Researcher: How does a small protein grip a helical surface where greasy side chains lie among charged and polar ones? The target is a MerR family transcriptional regulator from Paenibacillus.

Target sequence: MDYRPKNLGEKYGLSASTLRNYEAKGLMPPADRSSNGYRMFTERHEAYLACIQAMAPAFGMDVTSEVMHCLGRNELDDAMWIVRD

Starting binder, 94 residues: MYKELIKEYIENPEKREEVLEKFKNLVQNGTKEEIRELAEAMKEVLEERGVDLKKLSELIYFVLKHFPEGKKRDKELYALFIEVRLKVIYKLNQ

Predicted starting complex, target first:
Amino acid sequence: MDYRPKNLGEKYGLSASTLRNYEAKGLMPPADRSSNGYRMFTERHEAYLACIQAMAPAFGMDVTSEVMHCLGRNELDDAMWIVRD
Amino acid sequence: MYKELIKEYIENPEKREEVLEKFKNLVQNGTKEEIRELAEAMKEVLEERGVDLKKLSELIYFVLKHFPEGKKRDKELYALFIEVRLKVIYKLNQ
Repeated sequence: MDYRPKNLGEKYGLSASTLRNYEAKGLMPPADRSSNGYRMFTERHEAYLACIQAMAPAFGMDVTSEVMHCLGRNELDDAMWIVRD
Repeated sequence: MYKELIKEYIENPEKREEVLEKFKNLVQNGTKEEIRELAEAMKEVLEERGVDLKKLSELIYFVLKHFPEGKKRDKELYALFIEVRLKVIYKLNQ
């Protein structure tokens, strides 16, 4: 399990504050907590983050945020519509 | 056939670097139709039962990362791979 916040941030070139901001804005799920209270991500969190990083340069953060909010609500068809538009 | 290469990446650690290099070359130098065919093949693999979503996610990330800047401006092609990634996230949420 290599999904500690430091490792995920380094893989995508992002600061810890950026990851917390994405969580706070609902663009990705909040980190899980270990039994010791440490923040831990999963492959699901990585998939969200990878999507944000792929979309933002091409579509801008406003469109990206709208799509990520749809995914957080399990609204796949709405998210797909936005990307196709 | 790209579907067979995608499955080779997922299933055969020895072939992963070879497949990654082929797909990098494809997105950088391929025709629009060849790139569209790759995206369609990824969708087909995603719909198969028991697919390794982590490995497929890695492959999608690699493809998107190596899209040349000029082809990112062709949002139609780039969006095809974004759509596959959205579907992977949806499956991971289930």

Modeller: It has to cover the nonpolar patches while finding partners for the polar groups. The binder's sixth helix supplies most starting contacts, and its fourth adds others. Every structure and outcome here is computed, not measured.

Researcher: Each step alters the working design, the best binder so far. Is K54→N + K55→L + K87→R likely to strengthen binding?

Modeller: No, the prediction is about neutral, so the starting design stays. Position 54 still touches target E43, and 55 makes no lasting contact. Position 87 trades target L76 for M80, near the like charge of R84.

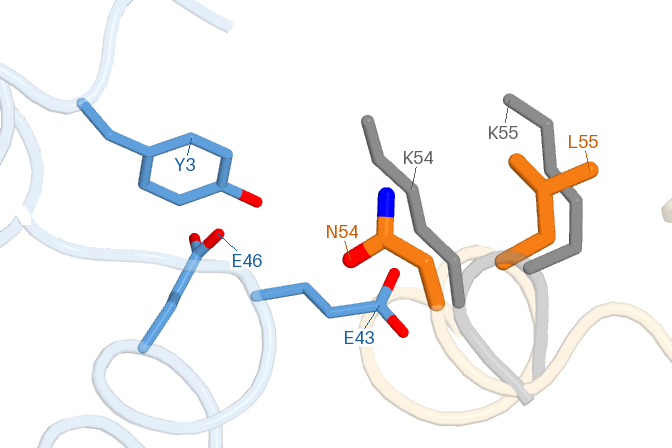
K54→N and K55→L near target Y3, E43 and E46, with old side chains gray, new ones orange and target residues blue. Here and below, any dashes link polar atoms that lie close in one sampled model; the text follows the consensus of the predictions, so the two can differ.

Researcher: Does L92→K make the binder stickier?

Modeller: No, it is predicted to be less sticky. Leucine rests against target R44, whereas lysine only grazes E43, R44 and A47. A nonpolar group probably suits the arginine's hydrocarbon stem better.

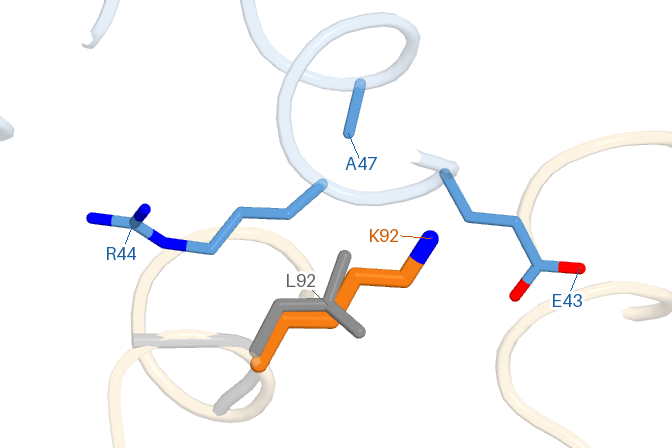
L92→K beside target E43, R44 and A47.

Researcher: True or false: I89→L + N93→E binds less tightly than the working design.

Modeller: True, much less tightly in the model. Leucine loses target C51. Glutamate gains a salt bridge to target R44 and still hydrogen-bonds to Y48, but drops asparagine's bonds to N74 and the L71 backbone. Either change could be responsible.

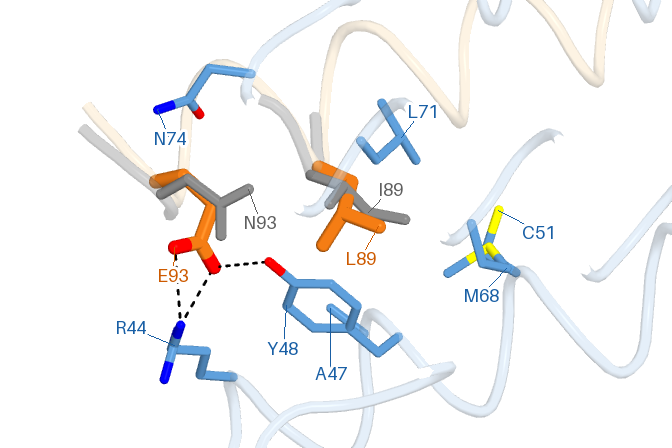
I89→L and N93→E among target R44, Y48, C51, L71 and N74.

Researcher: What does I82→V + K87→R + N93→L do to affinity?

Modeller: Predicted affinity falls sharply, and no reliable bound arrangement emerges. I82 had contacted target A54, M55 and V83, and leucine cannot make N93's side-chain hydrogen bonds, but the causes cannot be separated.

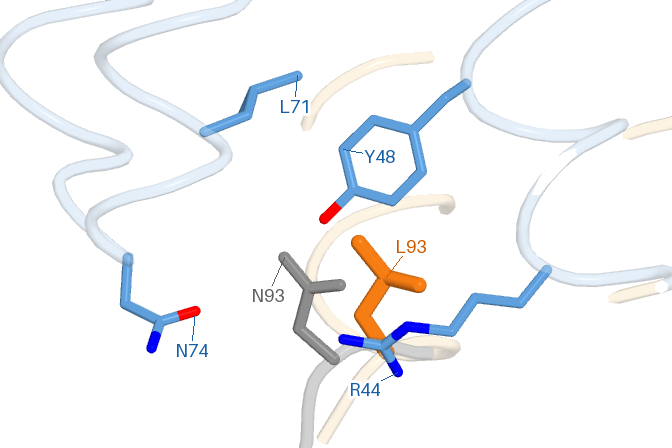
N93→L with target R44, Y48, L71 and N74.

Researcher: Is V51→P likely to strengthen binding?

Modeller: Yes, that is the prediction, and it enters the working design. Neither residue at this loop position steadily touches the target, so contacts offer no explanation. Proline may stiffen the loop.

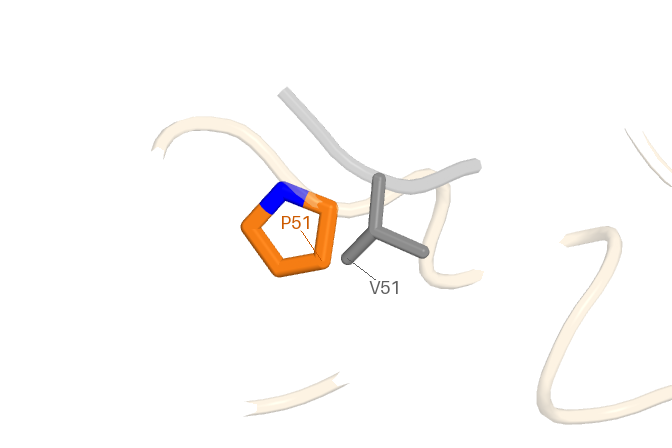
V51→P, with no target residue near enough to draw.

Researcher: Does I82→Y + L86→M + N93→Y make it stickier?

Modeller: No, far less sticky by prediction, with no dependable placement on the target. I82 and L86 had met nonpolar target residues, including M55, L71 and M80. The tyrosines may be too bulky, though no change is isolated.

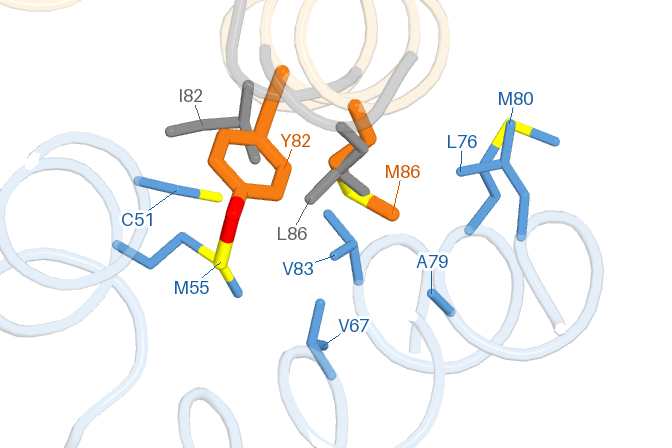
L86→M and I82→Y near target M55, V67, M80 and V83.

Researcher: True or false: L53→F + R85→M + Y90→Q binds less tightly.

Modeller: False; modelled binding is tighter, and all three carry forward. Methionine keeps the contact with target C51 without bringing a charge, which may suit that nonpolar spot. Glutamine keeps target L76 but leaves N74, and F53 has no lasting contact. Binder K54 also gains bonds to target Y3 and E46, so the credit is unclear.

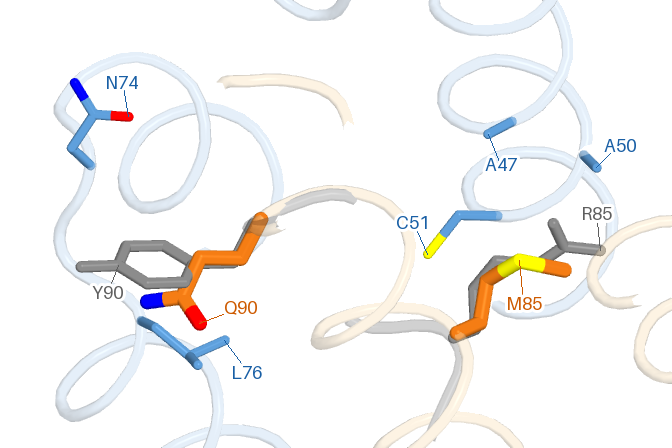
R85→M and Y90→Q near target A50, C51, N74 and L76.

Researcher: How does K54→Y + N93→L affect affinity?

Modeller: Computed affinity decreases. Tyrosine keeps target E43 but gives up the hydrogen bond to Y3 and salt bridge to E46. Leucine merely brushes target R44 and Y48, where asparagine formed hydrogen bonds.

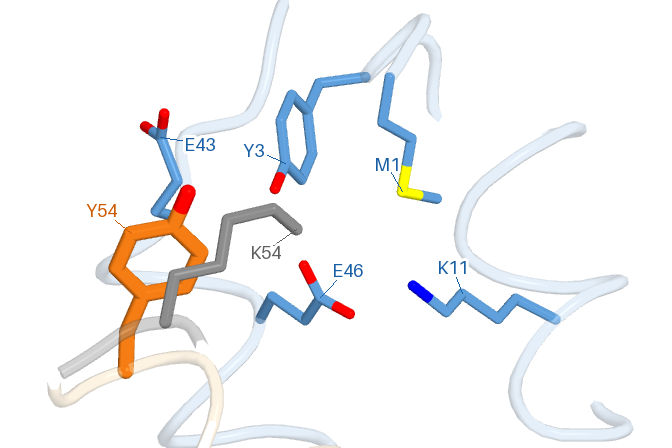
K54→Y near target Y3, K11, E43 and E46.

Researcher: Is K54→S + K75→Y likely to strengthen binding?

Modeller: No, it is expected to weaken it greatly. Serine hydrogen-bonds to target Y3 and E46 but forms no salt bridge. Tyrosine lies against target A58 and F59, without lysine's bond to the A58 backbone. Either loss might contribute.

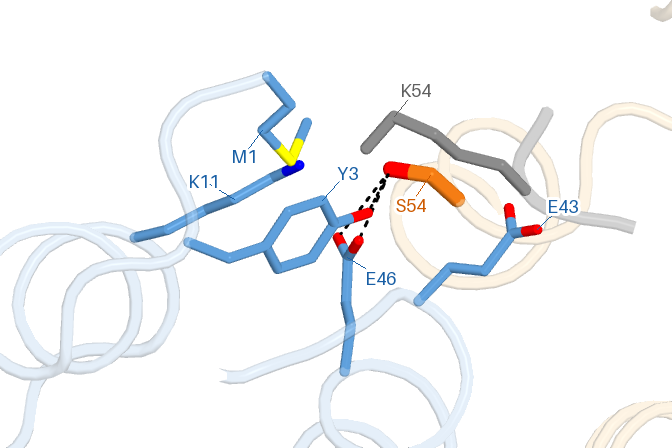
K54→S near target Y3, K11, E43 and E46.

Researcher: Does Y78→F + I89→F + L92→Q make it stickier?

Modeller: No, the model makes it much less sticky. Removing Y78's hydroxyl removes a hydrogen bond to the target's A54 backbone, and Q92 loses its hold on target R44. F89 keeps isoleucine's neighbours, although its ring might crowd them.

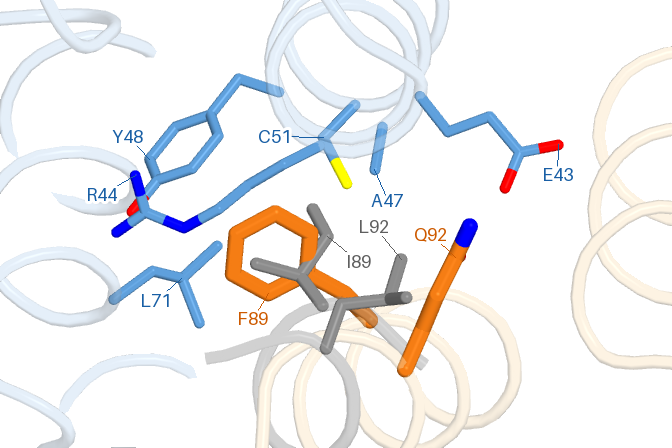
I89→F and L92→Q among target R44, A47, Y48, C51 and L71.

Researcher: True or false: N93→L alone binds less tightly.

Modeller: True, and the predicted loss is large. Leucine touches target R44 but cannot replace the amide's hydrogen bonds to R44 and Y48, suggesting that those bonds matter. The contacts do not clearly explain the milder loss alongside K54→Y.

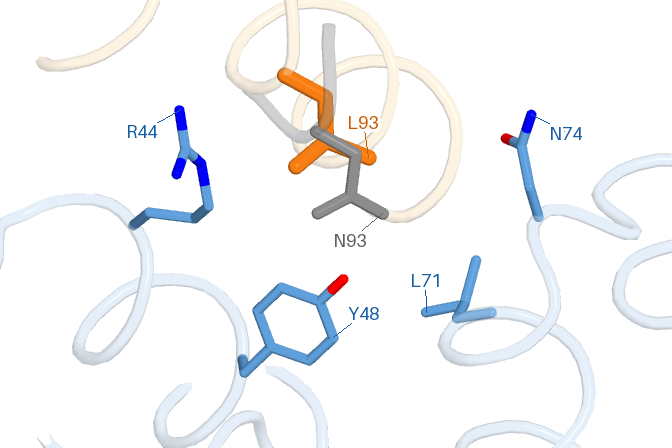
N93→L beside target R44, Y48, L71 and N74.

Researcher: What effect does H66→N have on affinity?

Modeller: Nothing discernible in the prediction, so H66 stays. Neither side chain at this fourth-helix position has a steady partner on the target.

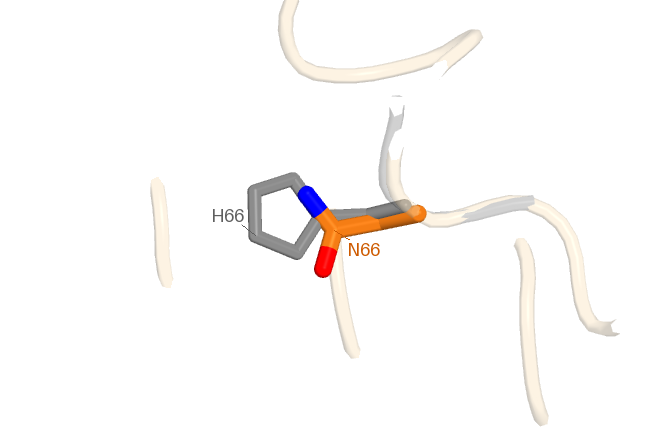
H66→N, with no target residue within drawing range.

Researcher: Is L59→I + L92→Q likely to strengthen binding?

Modeller: No, predicted binding weakens. Position 59 stays off the interface, while glutamine only skims target E43 and R44, where leucine sat snugly. That echoes L92→K, although binder K54 also loses its bonds to target Y3 and E46.

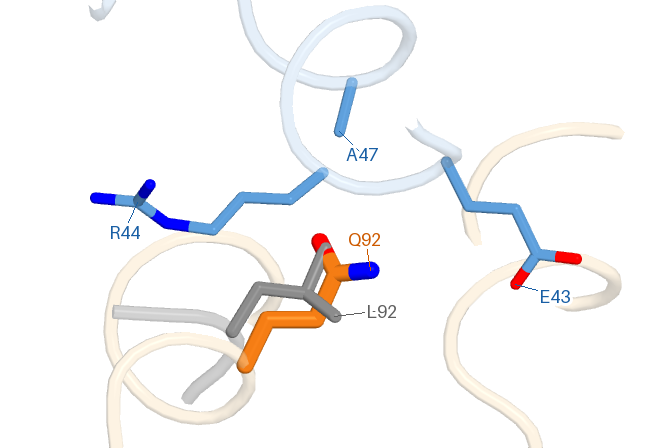
L92→Q beside target E43, R44 and A47.

Researcher: Does L64→V + M85→L + N93→Q make it stickier?

Modeller: No, it is computed to be far less sticky. V64 keeps target A54, and L85 adds A50 to C51. The longer amide at 93 hydrogen-bonds to target Y48 and N74 but no longer to R44. Its reach may be unsuitable, though the other changes could share the blame.

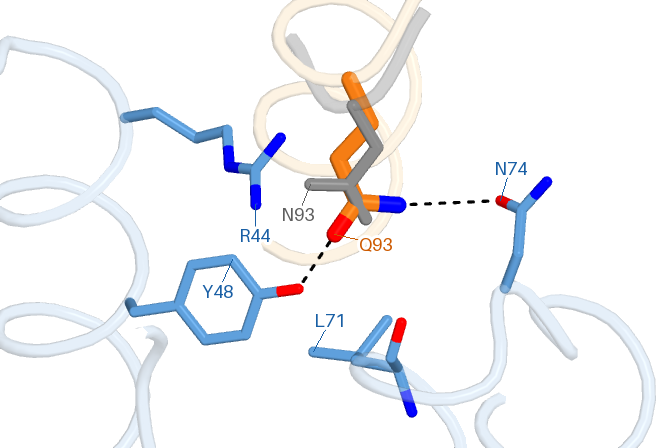
N93→Q with target R44, Y48, L71 and N74.

Researcher: True or false: Y61→A + E83→W binds less tightly.

Modeller: True, by a wide predicted margin. Alanine is too short to replace a ring lying across target Y12, A50 and A54. Tryptophan keeps target M80 but forfeits the salt bridge to R84. Both losses plausibly hurt.

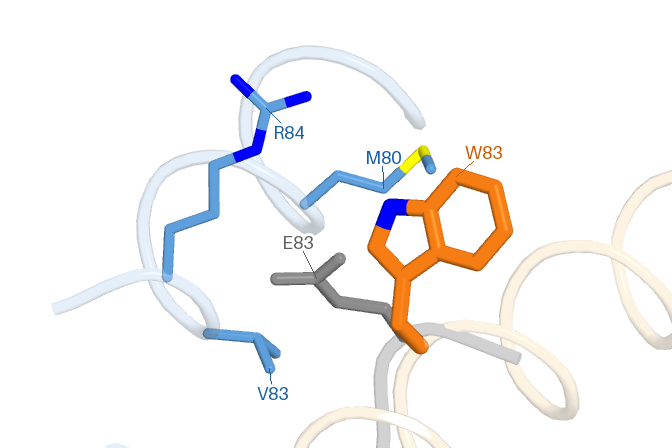
E83→W near target M80, V83 and R84.

Researcher: How does K54→L + E58→D + L92→I affect affinity?

Modeller: Modelled affinity drops. L54 touches target E43 and E46 but makes no polar bonds, and I92 keeps R44 while losing E43. D58 preserves the salt bridge to target K11, making it a less obvious suspect.

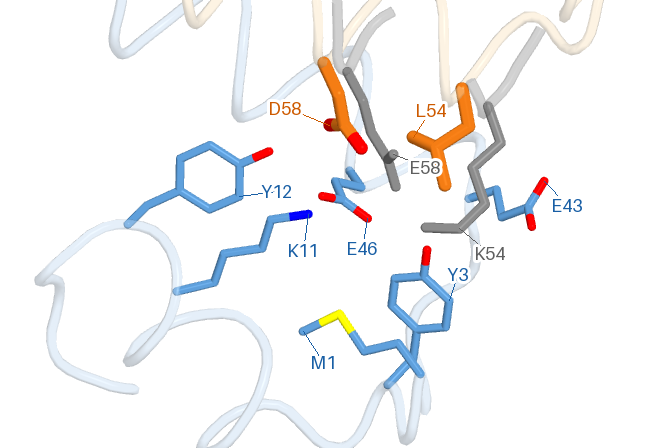
K54→L and E58→D near target Y3, K11, E43 and E46.

Researcher: Is K54→E + L86→A likely to strengthen binding?

Modeller: Yes, the prediction improves, and both are kept. Lysine paired with target E46 but sat near positive K11; glutamate reverses that, bridging to K11 while lying near negative E46. Alanine retains target L71 but loses V67, A79 and M80. Those losses do not explain a gain, and neither change can be credited alone.

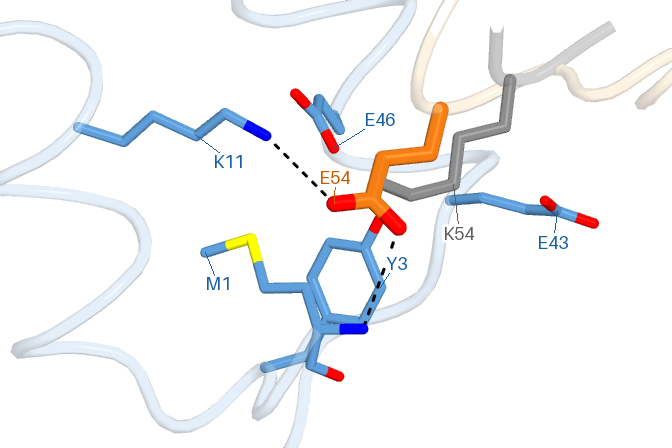
K54→E near target Y3, K11, E43 and E46.

Researcher: Which design is best overall?

Modeller: This one, carrying V51→P + L53→F + K54→E + R85→M + L86→A + Y90→Q. It has a confidently modelled interface and is predicted to bind far better than the start.

Final binder: MYKELIKEYIENPEKREEVLEKFKNLVQNGTKEEIRELAEAMKEVLEERGPDFEKLSELIYFVLKHFPEGKKRDKELYALFIEVMAKVIQKLNQ

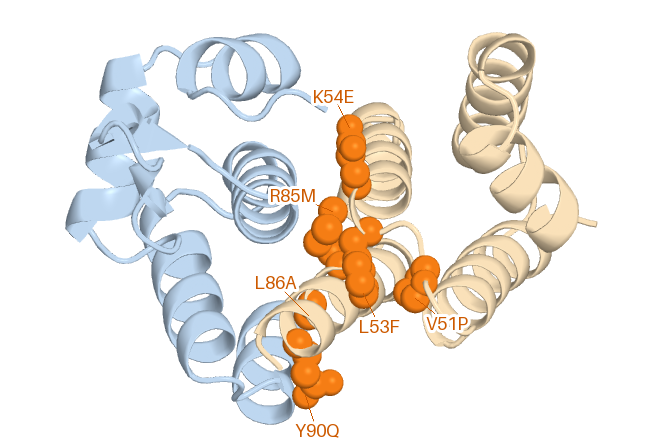
The final complex, with the target pale blue, the binder pale orange and changed side chains as orange spheres.

Researcher: So what does this target want?

Modeller: The predictions favor a nonpolar middle with well-matched polar edges. Binder I82, M85 and I89 cover target M55, V83, C51, Y48 and L71, while a small alanine suffices at 86. Y61 lays its ring across target Y12 and A54, and Y78 hydrogen-bonds to the A54 backbone. Acidic side chains at binder 54 and 58 meet target K11, and E83 meets R84. Most of these preferences rest on combined changes.

The evidence from single changes favors proline at binder loop position 51, leucine at 92 against target R44, and asparagine at 93, bonding to target R44, Y48, N74 and the L71 backbone. The predictions argue against putting lysine or glutamine at 92, against combinations that strip the ring at 61 or the hydroxyl at 78, and especially against replacing the short amide at 93.